Nanobody variants against a bacterial DUF4397 domain-containing protein

Target, a bacterial DUF4397 domain-containing protein: MKKWMKIMMLAVLPAMVLTSCDDDDDDMTVIENANVLVVHASPDAPGVDLLVDDEKVNSAALTYPNNTGYLEVPAGRRNIKVNAAGTNTSVINANLDLERNMNYSVFAINTLSNIEPLVLMDDLSAPASGNAHVRFVHLSPDAPAVDIAVTGGPVLFSSSEFKDATPFTPVPTGSYDLEVRLAGTETVVLAVPNVQLASGRIYTVFARGFVSPPADNTNSLGAEIITNR

Starting nanobody, numbered sequentially along the chain: QVQLQESGGGLVQPGGSLRLSCAASGFTISEYFMSWVRQAPGEGREWVSYILPDDGSTYYARSVKGRFTIARDNVKNTLYLLMDSLKSDDTAVYYCARLDPAPGRGGLEVHWGQGTQVTVSS

Computed backbone of the complex, before any changes:
Amino acid sequence: MKKWMKIMMLAVLPAMVLTSCDDDDDDMTVIENANVLVVHASPDAPGVDLLVDDEKVNSAALTYPNNTGYLEVPAGRRNIKVNAAGTNTSVINANLDLERNMNYSVFAINTLSNIEPLVLMDDLSAPASGNAHVRFVHLSPDAPAVDIAVTGGPVLFSSSEFKDATPFTPVPTGSYDLEVRLAGTETVVLAVPNVQLASGRIYTVFARGFVSPPADNTNSLGAEIITNR
Amino acid sequence: QVQLQESGGGLVQPGGSLRLSCAASGFTISEYFMSWVRQAPGEGREWVSYILPDDGSTYYARSVKGRFTIARDNVKNTLYLLMDSLKSDDTAVYYCARLDPAPGRGGLEVHWGQGTQVTVSS
Repeated sequence: MKKWMKIMMLAVLPAMVLTSCDDDDDDMTVIENANVLVVHASPDAPGVDLLVDDEKVNSAALTYPNNTGYLEVPAGRRNIKVNAAGTNTSVINANLDLERNMNYSVFAINTLSNIEPLVLMDDLSAPASGNAHVRFVHLSPDAPAVDIAVTGGPVLFSSSEFKDATPFTPVPTGSYDLEVRLAGTETVVLAVPNVQLASGRIYTVFARGFVSPPADNTNSLGAEIITNR
Repeated sequence: QVQLQESGGGLVQPGGSLRLSCAASGFTISEYFMSWVRQAPGEGREWVSYILPDDGSTYYARSVKGRFTIARDNVKNTLYLLMDSLKSDDTAVYYCARLDPAPGRGGLEVHWGQGTQVTVSS
């Protein structure tokens, strides 16, 4: 009788101790992140360095018209600096409120003398089967309003002015010749041939560069295509 | 040979009106896209309006639609911008421009005038 009761008391003790200890894991630290794609879209600005809370996050200078891909950054209020590469001179210094698990595109836009950020929230929801998602962003600082159309086909995006961004829009998968037209006309001002839109992919198309480049600048009107996913 | 000469700028109070003129020479304005573009102090160039060759269809930036009217006089070979209900943020140098879309592959060449200053202040 006494040995049997002693065993029963010991079984209770180990079970309580084991369940209450040590599995509140400090090694299970939850890092809450946002994803930020940075795009150099300023056609007369130098290459840049990117700083998040004063920590450089790029290895090589980001040059026009390139992008970083999505960078993981801590969520919350973050300081974003865009510095002339190899210097402490900030051409952009902004505080952004980054929500956890959200995706953002940050474009450095306009002329160097008027350089500014354009911040977009990116909906990367998967396209339905047989579609891509496409958006258009007008980042040519001296161009008029434009329409984006399929050559010989429909207008996809209409009346985009400088700094306009469209929502992501479903477009059937395929190979497209796109064209940038003066808004409200059939007049082509930029051809964008051989655009491959794959099923399940998400793209940002942006117009960039100068209609009338300043002296010694060769960054004329053109387009870039980013695969967001 | 292509020449664009703007006039009619000046100082005006908010809510006021101005008419800008652009005398063109070396070409016939009805055969080309003609445009007005503005540049505010410390800012880049902002497209305002254009008028199509031949039929004279017009297009306006959202910031000026309903307030500004682009027109041309083909006899005088002169482009106009009629500006009504002027606001302080309409203060800029206004340029007359001929837009030459490149045939085939796209591209856009622009022939600029010298500009005329518009200042809207009380």

All structures and effects on binding described here are computed predictions, not laboratory measurements.

(1) The first mutant carries R105→Y in the nanobody's CDR3, where R105 forms a backbone-to-backbone hydrogen bond with target A191. It scores below the starting sequence, which remains the working design. Y105 loses the bond and only grazes target L190 and A191, suggesting that the ring hinders the loop's approach to this strand.

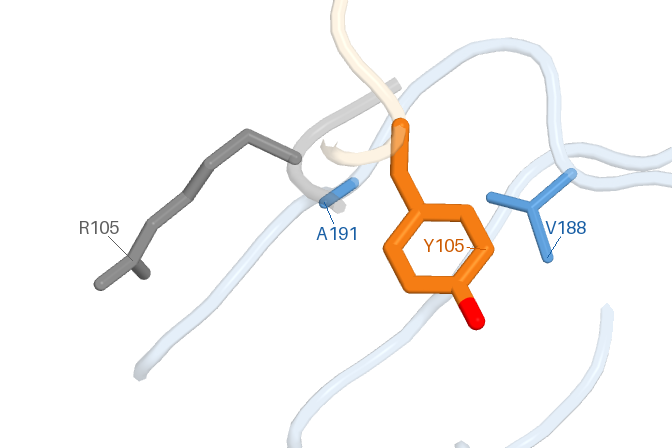
R105→Y near target V188 and A191, with the old side chain in gray, the new one in orange and target residues in blue. Only one of the repeated predictions is pictured each time, with dashes for its possible hydrogen bonds; the text counts only contacts that most of the models share.

(2) The swap R105→G removes the side chain from the same residue, whose backbone pairs with target A191. The mutant outperforms the start in silico and becomes the working design. G105 keeps the hydrogen bond, which needs no side chain. Glycine's conformational freedom may let the loop lie more comfortably along the target strand.

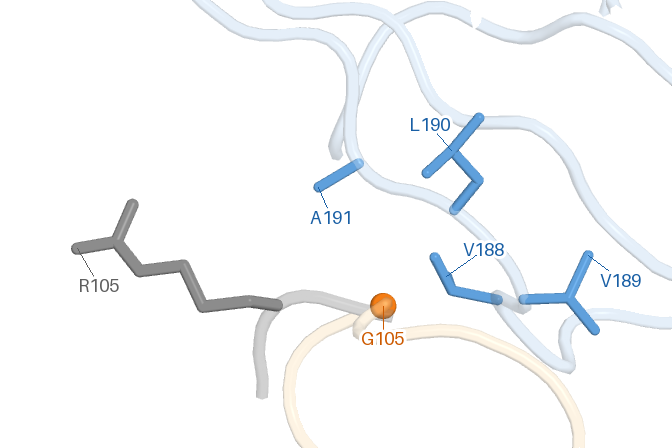
R105→G beside target V188, V189, L190 and A191.

(3) Two CDR3 swaps come together, G107→F and V110→E. The backbone of G107 hydrogen-bonds to that of target V189, while V110 lightly brushes target V211 and S212. The pair is predicted to destabilize the complex severely and is dropped. The mutant cannot be placed reliably on the target, so its contacts are unknown. Crowding at 107 or the new charge at 110 could be responsible.

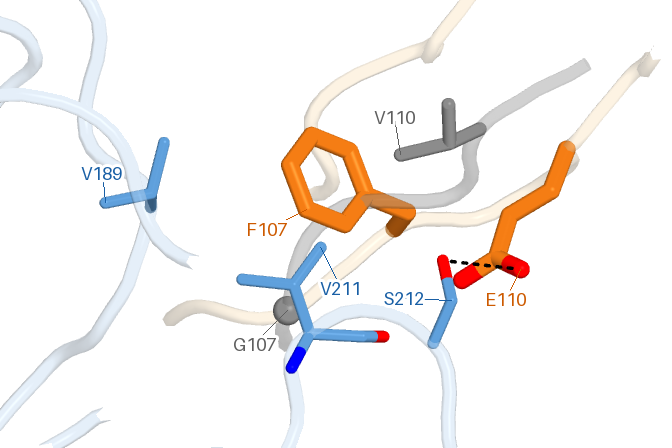
G107→F and V110→E with target V189, V211 and S212.

(4) A102→L enlarges a CDR3 residue that has no persistent contact with the target. The swap is expected to help, and it joins G105 in the working design. L102 makes no lasting contact either, so the contacts do not explain the gain. An effect on the loop's own shape is one possibility.

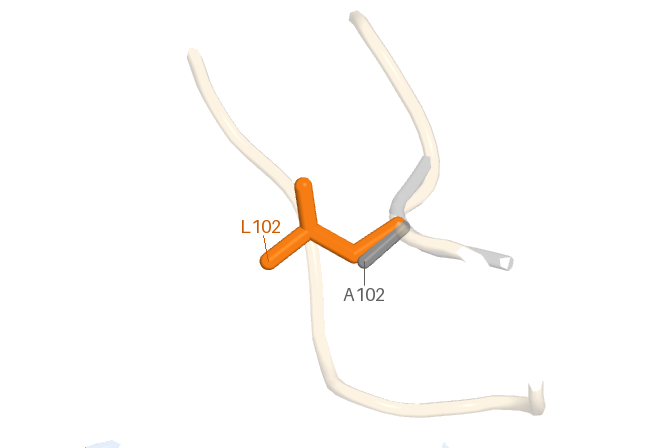
A102→L, with no target residue near enough to be drawn.

(5) G105→S puts a small polar side chain on the glycine that pairs with target A191. This mutant scores far below the working design, and G105 stays. S105 loses the backbone bond and sits at the fringe of target L190 and A191. So large a cost for so small an addition suggests that the loop prefers a backbone geometry most accessible to glycine.

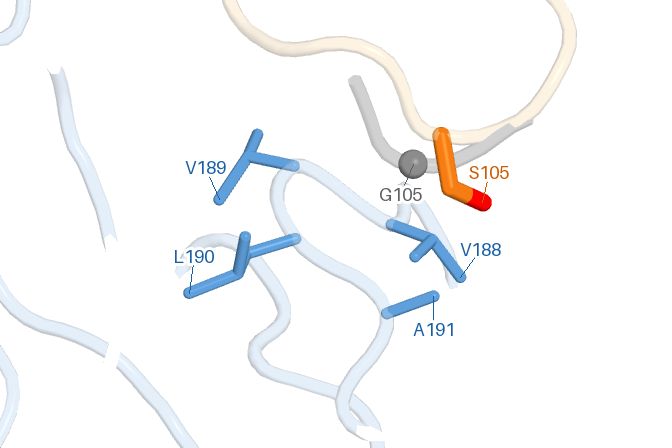
G105→S beside target V188, V189, L190 and A191.

(6) P101→S is combined with V110→N, both in CDR3. P101 rests against target T187, and V110 makes marginal contact with target V211 and S212. In silico the mutant underperforms by a wide margin and is set aside. No dependable binding geometry emerges. Losing proline may remove both packing and loop rigidity, but its effect cannot be separated from that of the polar residue at 110.

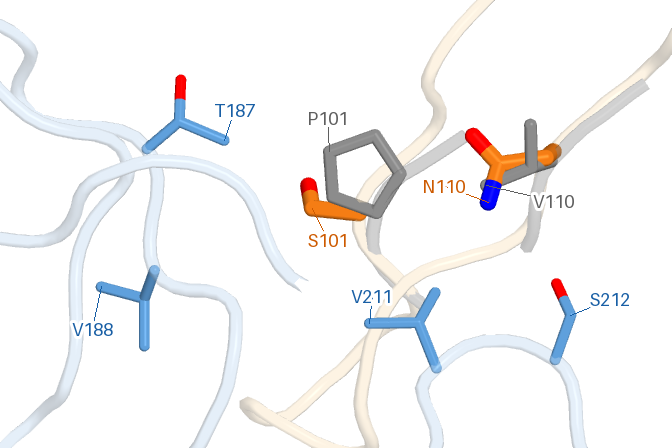
P101→S and V110→N with target T187, V188, V211 and S212.

(7) In CDR2, Y59→R replaces a ring that lies against target A145 and A183. The swap is expected to hurt, leaving the working design unchanged. R59 gives up both alanine contacts and hydrogen-bonds to the backbone of target G184. In this setting, a bond from a flexible side chain probably does not repay the lost nonpolar packing.

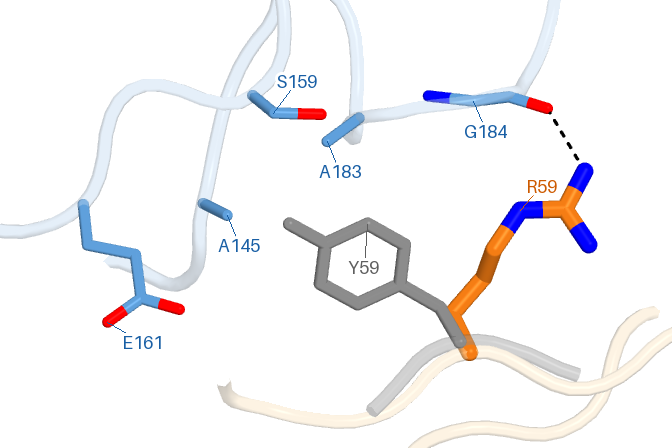
Y59→R among target A145, S159, E161, A183 and G184.

(8) The next mutant pairs L52→T with Y59→R in CDR2. L52 leans on target T185, and Y59 on target A145 and A183. Together the swaps are predicted to stabilize the complex, and both enter the working design. T52 scarcely reaches T185, while R59 now lies against A183 and hydrogen-bonds to its backbone. Nanobody Y50 gains contact with target P144 and L182. Framework W47 shifts from target A143 to A145 and loses a hydrogen bond to the backbone of target D142. Only L52→T distinguishes this mutant from mutant 7, so threonine is favored when R59 is present, perhaps because a smaller side chain lets its neighbors settle differently.

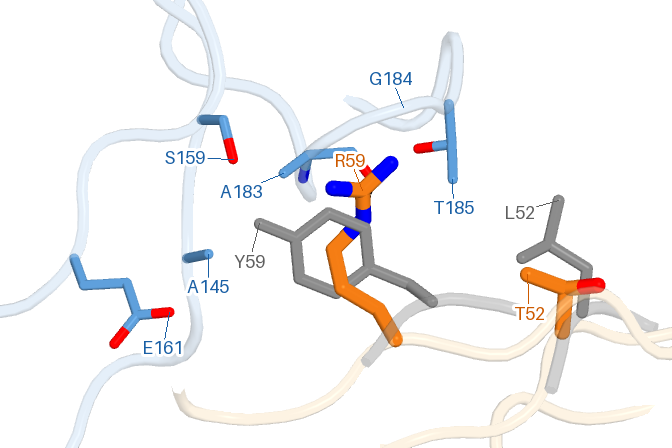
L52→T and Y59→R with target A145, S159, E161, A183, G184 and T185.

(9) F33→Y in CDR1 accompanies L108→I in CDR3. F33 covers target L182, T185 and T187, and L108 touches target V211. The mutant scores about level with the working design and is not adopted. Y33 keeps the ring's contacts and adds a hydrogen bond to T187, while I108 reaches target V189 as well as V211. Nanobody W112 gains a hydrogen bond to target S212, but R59 loses its bond to target A183. The gains and losses may cancel, particularly since new hydrogen bonds often just replace bonds to water.

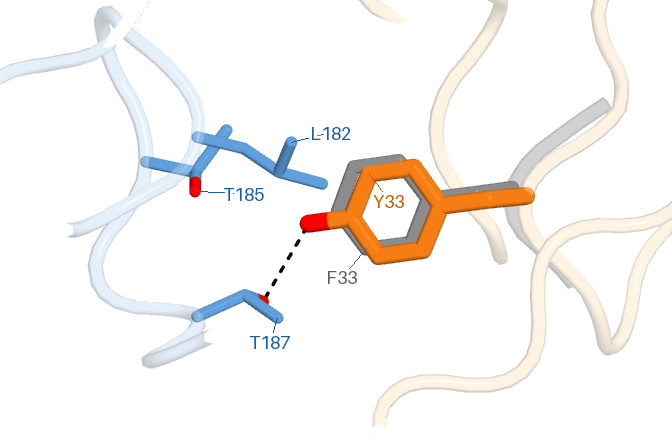
F33→Y against target L182, T185 and T187.

(10) F33→L substitutes a smaller aliphatic side chain for the ring spanning target L182, T185 and T187. It underperforms in silico, so F33 is retained. L33 touches only L182. Hydrophobicity alone appears insufficient here, and the breadth of a ring is probably needed to reach both threonines.

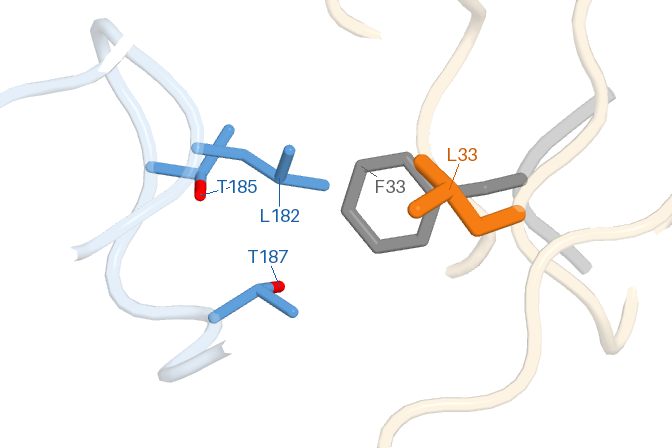
F33→L against target L182, T185 and T187.

(11) G107→L adds a branched side chain where the CDR3 backbone pairs with target V189. The swap is expected to hurt greatly and is discarded. L107 contacts target P144, V189 and V211, but the backbone bond to V189 passes to nanobody G106. G105 loses its bond to target A191, L108 leaves target V211, and framework R62 loses its salt bridge to target E161. Nanobody E109 gains a hydrogen bond to target S212 but approaches the like-charged target D142. The leucine seems to push the loop out of register, at a cost its new packing cannot cover.

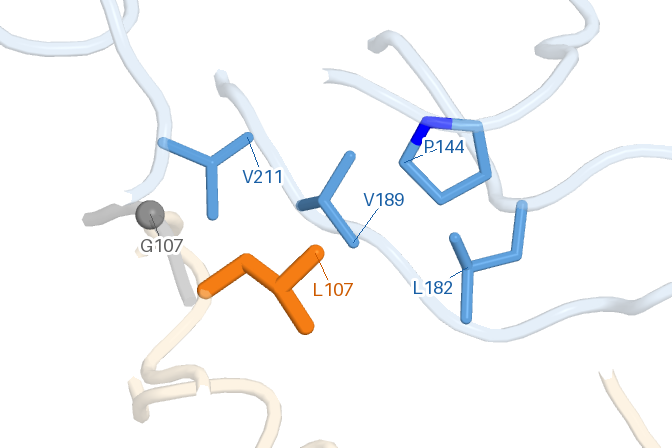
G107→L among target P144, L182, V189 and V211.

(12) G105→F places an aromatic ring at the position bonded to the backbone of target A191. The result scores far below the working design, which keeps its glycine. F105 preserves the bond and adds contacts with target V188, L190 and A191, so the contacts alone do not account for the drop. Backbone strain is a plausible cause, consistent with arginine, tyrosine and serine also ranking below glycine here.

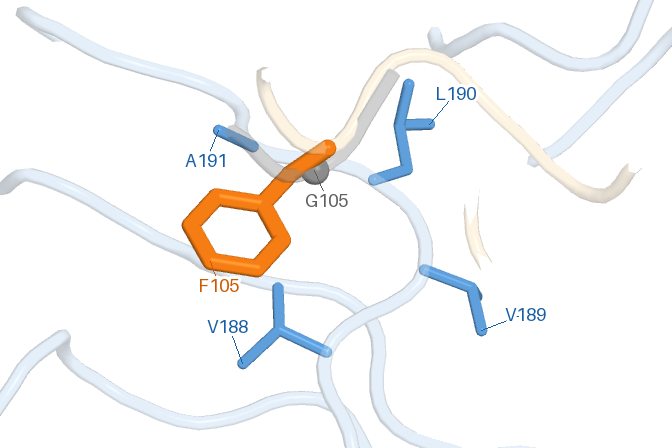
F105 from the G105→F swap, beside target V188, V189, L190 and A191.

(13) Y50→W enlarges a CDR2 residue that sits against target P144 and L182 and hydrogen-bonds to the backbone of target A183. The swap is predicted to destabilize the complex strongly and is not kept. W50 spreads over target P144, A145, L182 and A183 but lacks the hydrogen bond. Nanobody W47 moves from A145 back toward target D142 and A143, while framework E43 and W112 lose touch with target N114 and S212, respectively. The missing bond and the extra bulk may both contribute.

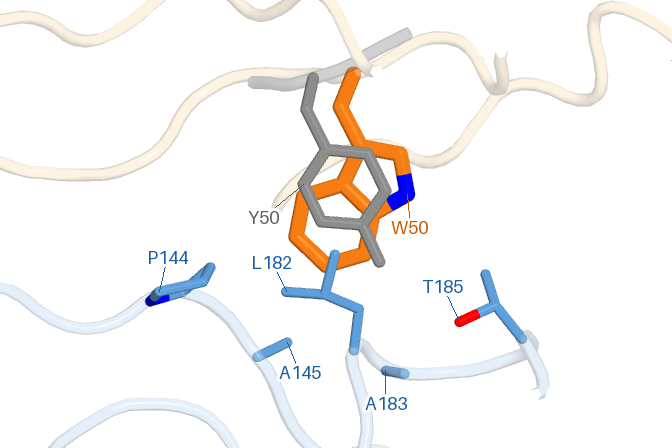
Y50→W among target P144, A145, L182, A183 and T185.

(14) F33→I is made together with the reversion R59→Y. F33 spans target L182, T185 and T187, and R59 contacts target A183 and bonds to its backbone. The mutant scores below the working design, and neither swap is carried forward. I33 loses T185. Y59 lies against target A145 and A183 and hydrogen-bonds to target E161 instead. Among other shifts, nanobody Y50 loses target P144 while L108 gains it. Reduced coverage at 33 would agree with mutant 10, but the two swaps are not separated in this background.

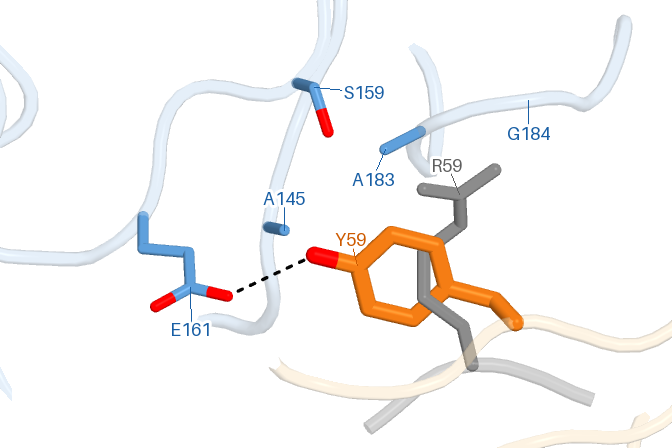
R59→Y among target A145, S159, E161, A183 and G184.

(15) Y50→V puts a short branched residue in place of the tyrosine that contacts target P144 and L182 and bonds to target A183. This mutant underperforms heavily in silico, and Y50 stays. V50 makes no sustained contact with the target, probably because it is too short. Taken with mutant 13, this suggests that the site favors both the reach of tyrosine and its hydroxyl.

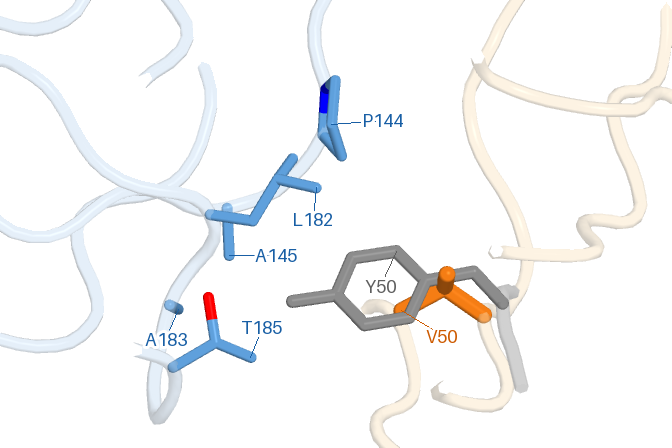
Y50→V with target P144, A145, L182, A183 and T185.

The best design of the series is mutant 8, which carries L52→T, Y59→R, A102→L and R105→G. It scores far above the starting nanobody, and its interface is predicted with confidence.

Final sequence: QVQLQESGGGLVQPGGSLRLSCAASGFTISEYFMSWVRQAPGEGREWVSYITPDDGSTRYARSVKGRFTIARDNVKNTLYLLMDSLKSDDTAVYYCARLDPLPGGGGLEVHWGQGTQVTVSS

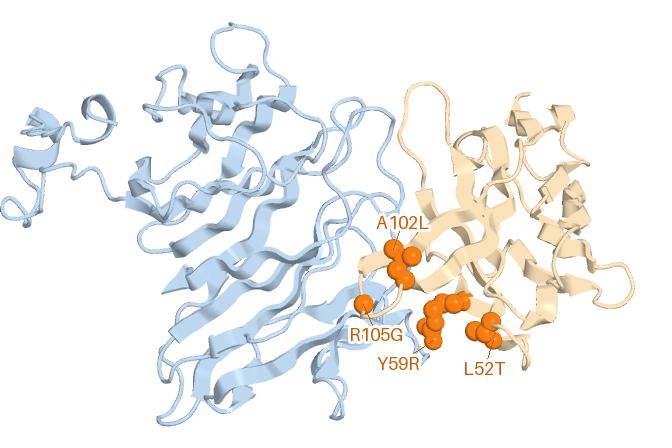
The whole final complex, with the target in pale blue, the nanobody in pale orange and side chains that differ from the start as orange spheres.

Against this target, the predictions favor a CDR3 that pairs its backbone with the strand bearing target V189 and A191. Glycine is preferred at nanobody positions 105 and 107, and bulkier residues there rank lower even when they add contacts. Position 33 favors an aromatic ring across target L182, T185 and T187, either phenylalanine or apparently tyrosine, which is tested only alongside I108. Position 50 favors tyrosine, which combines packing against target P144 and L182 with a hydrogen bond to the backbone of target A183. R59 also engages A183 and is favored together with T52, but not with L52. L102 is expected to help without steadily touching the target.

Around this core, the modelled interface places nanobody W47 on target P144 and A145, P101 on target T187 and L108 on target V211, with R62 forming salt bridges to target E161 and D164. None of these nanobody residues is varied alone, so their individual weight is uncertain. The predictions disfavor side chains at 105 or 107, a smaller aliphatic residue at 33, and tryptophan or valine at 50. They also disfavor both double swaps that make position 110 polar, although the partner swap could account for either loss.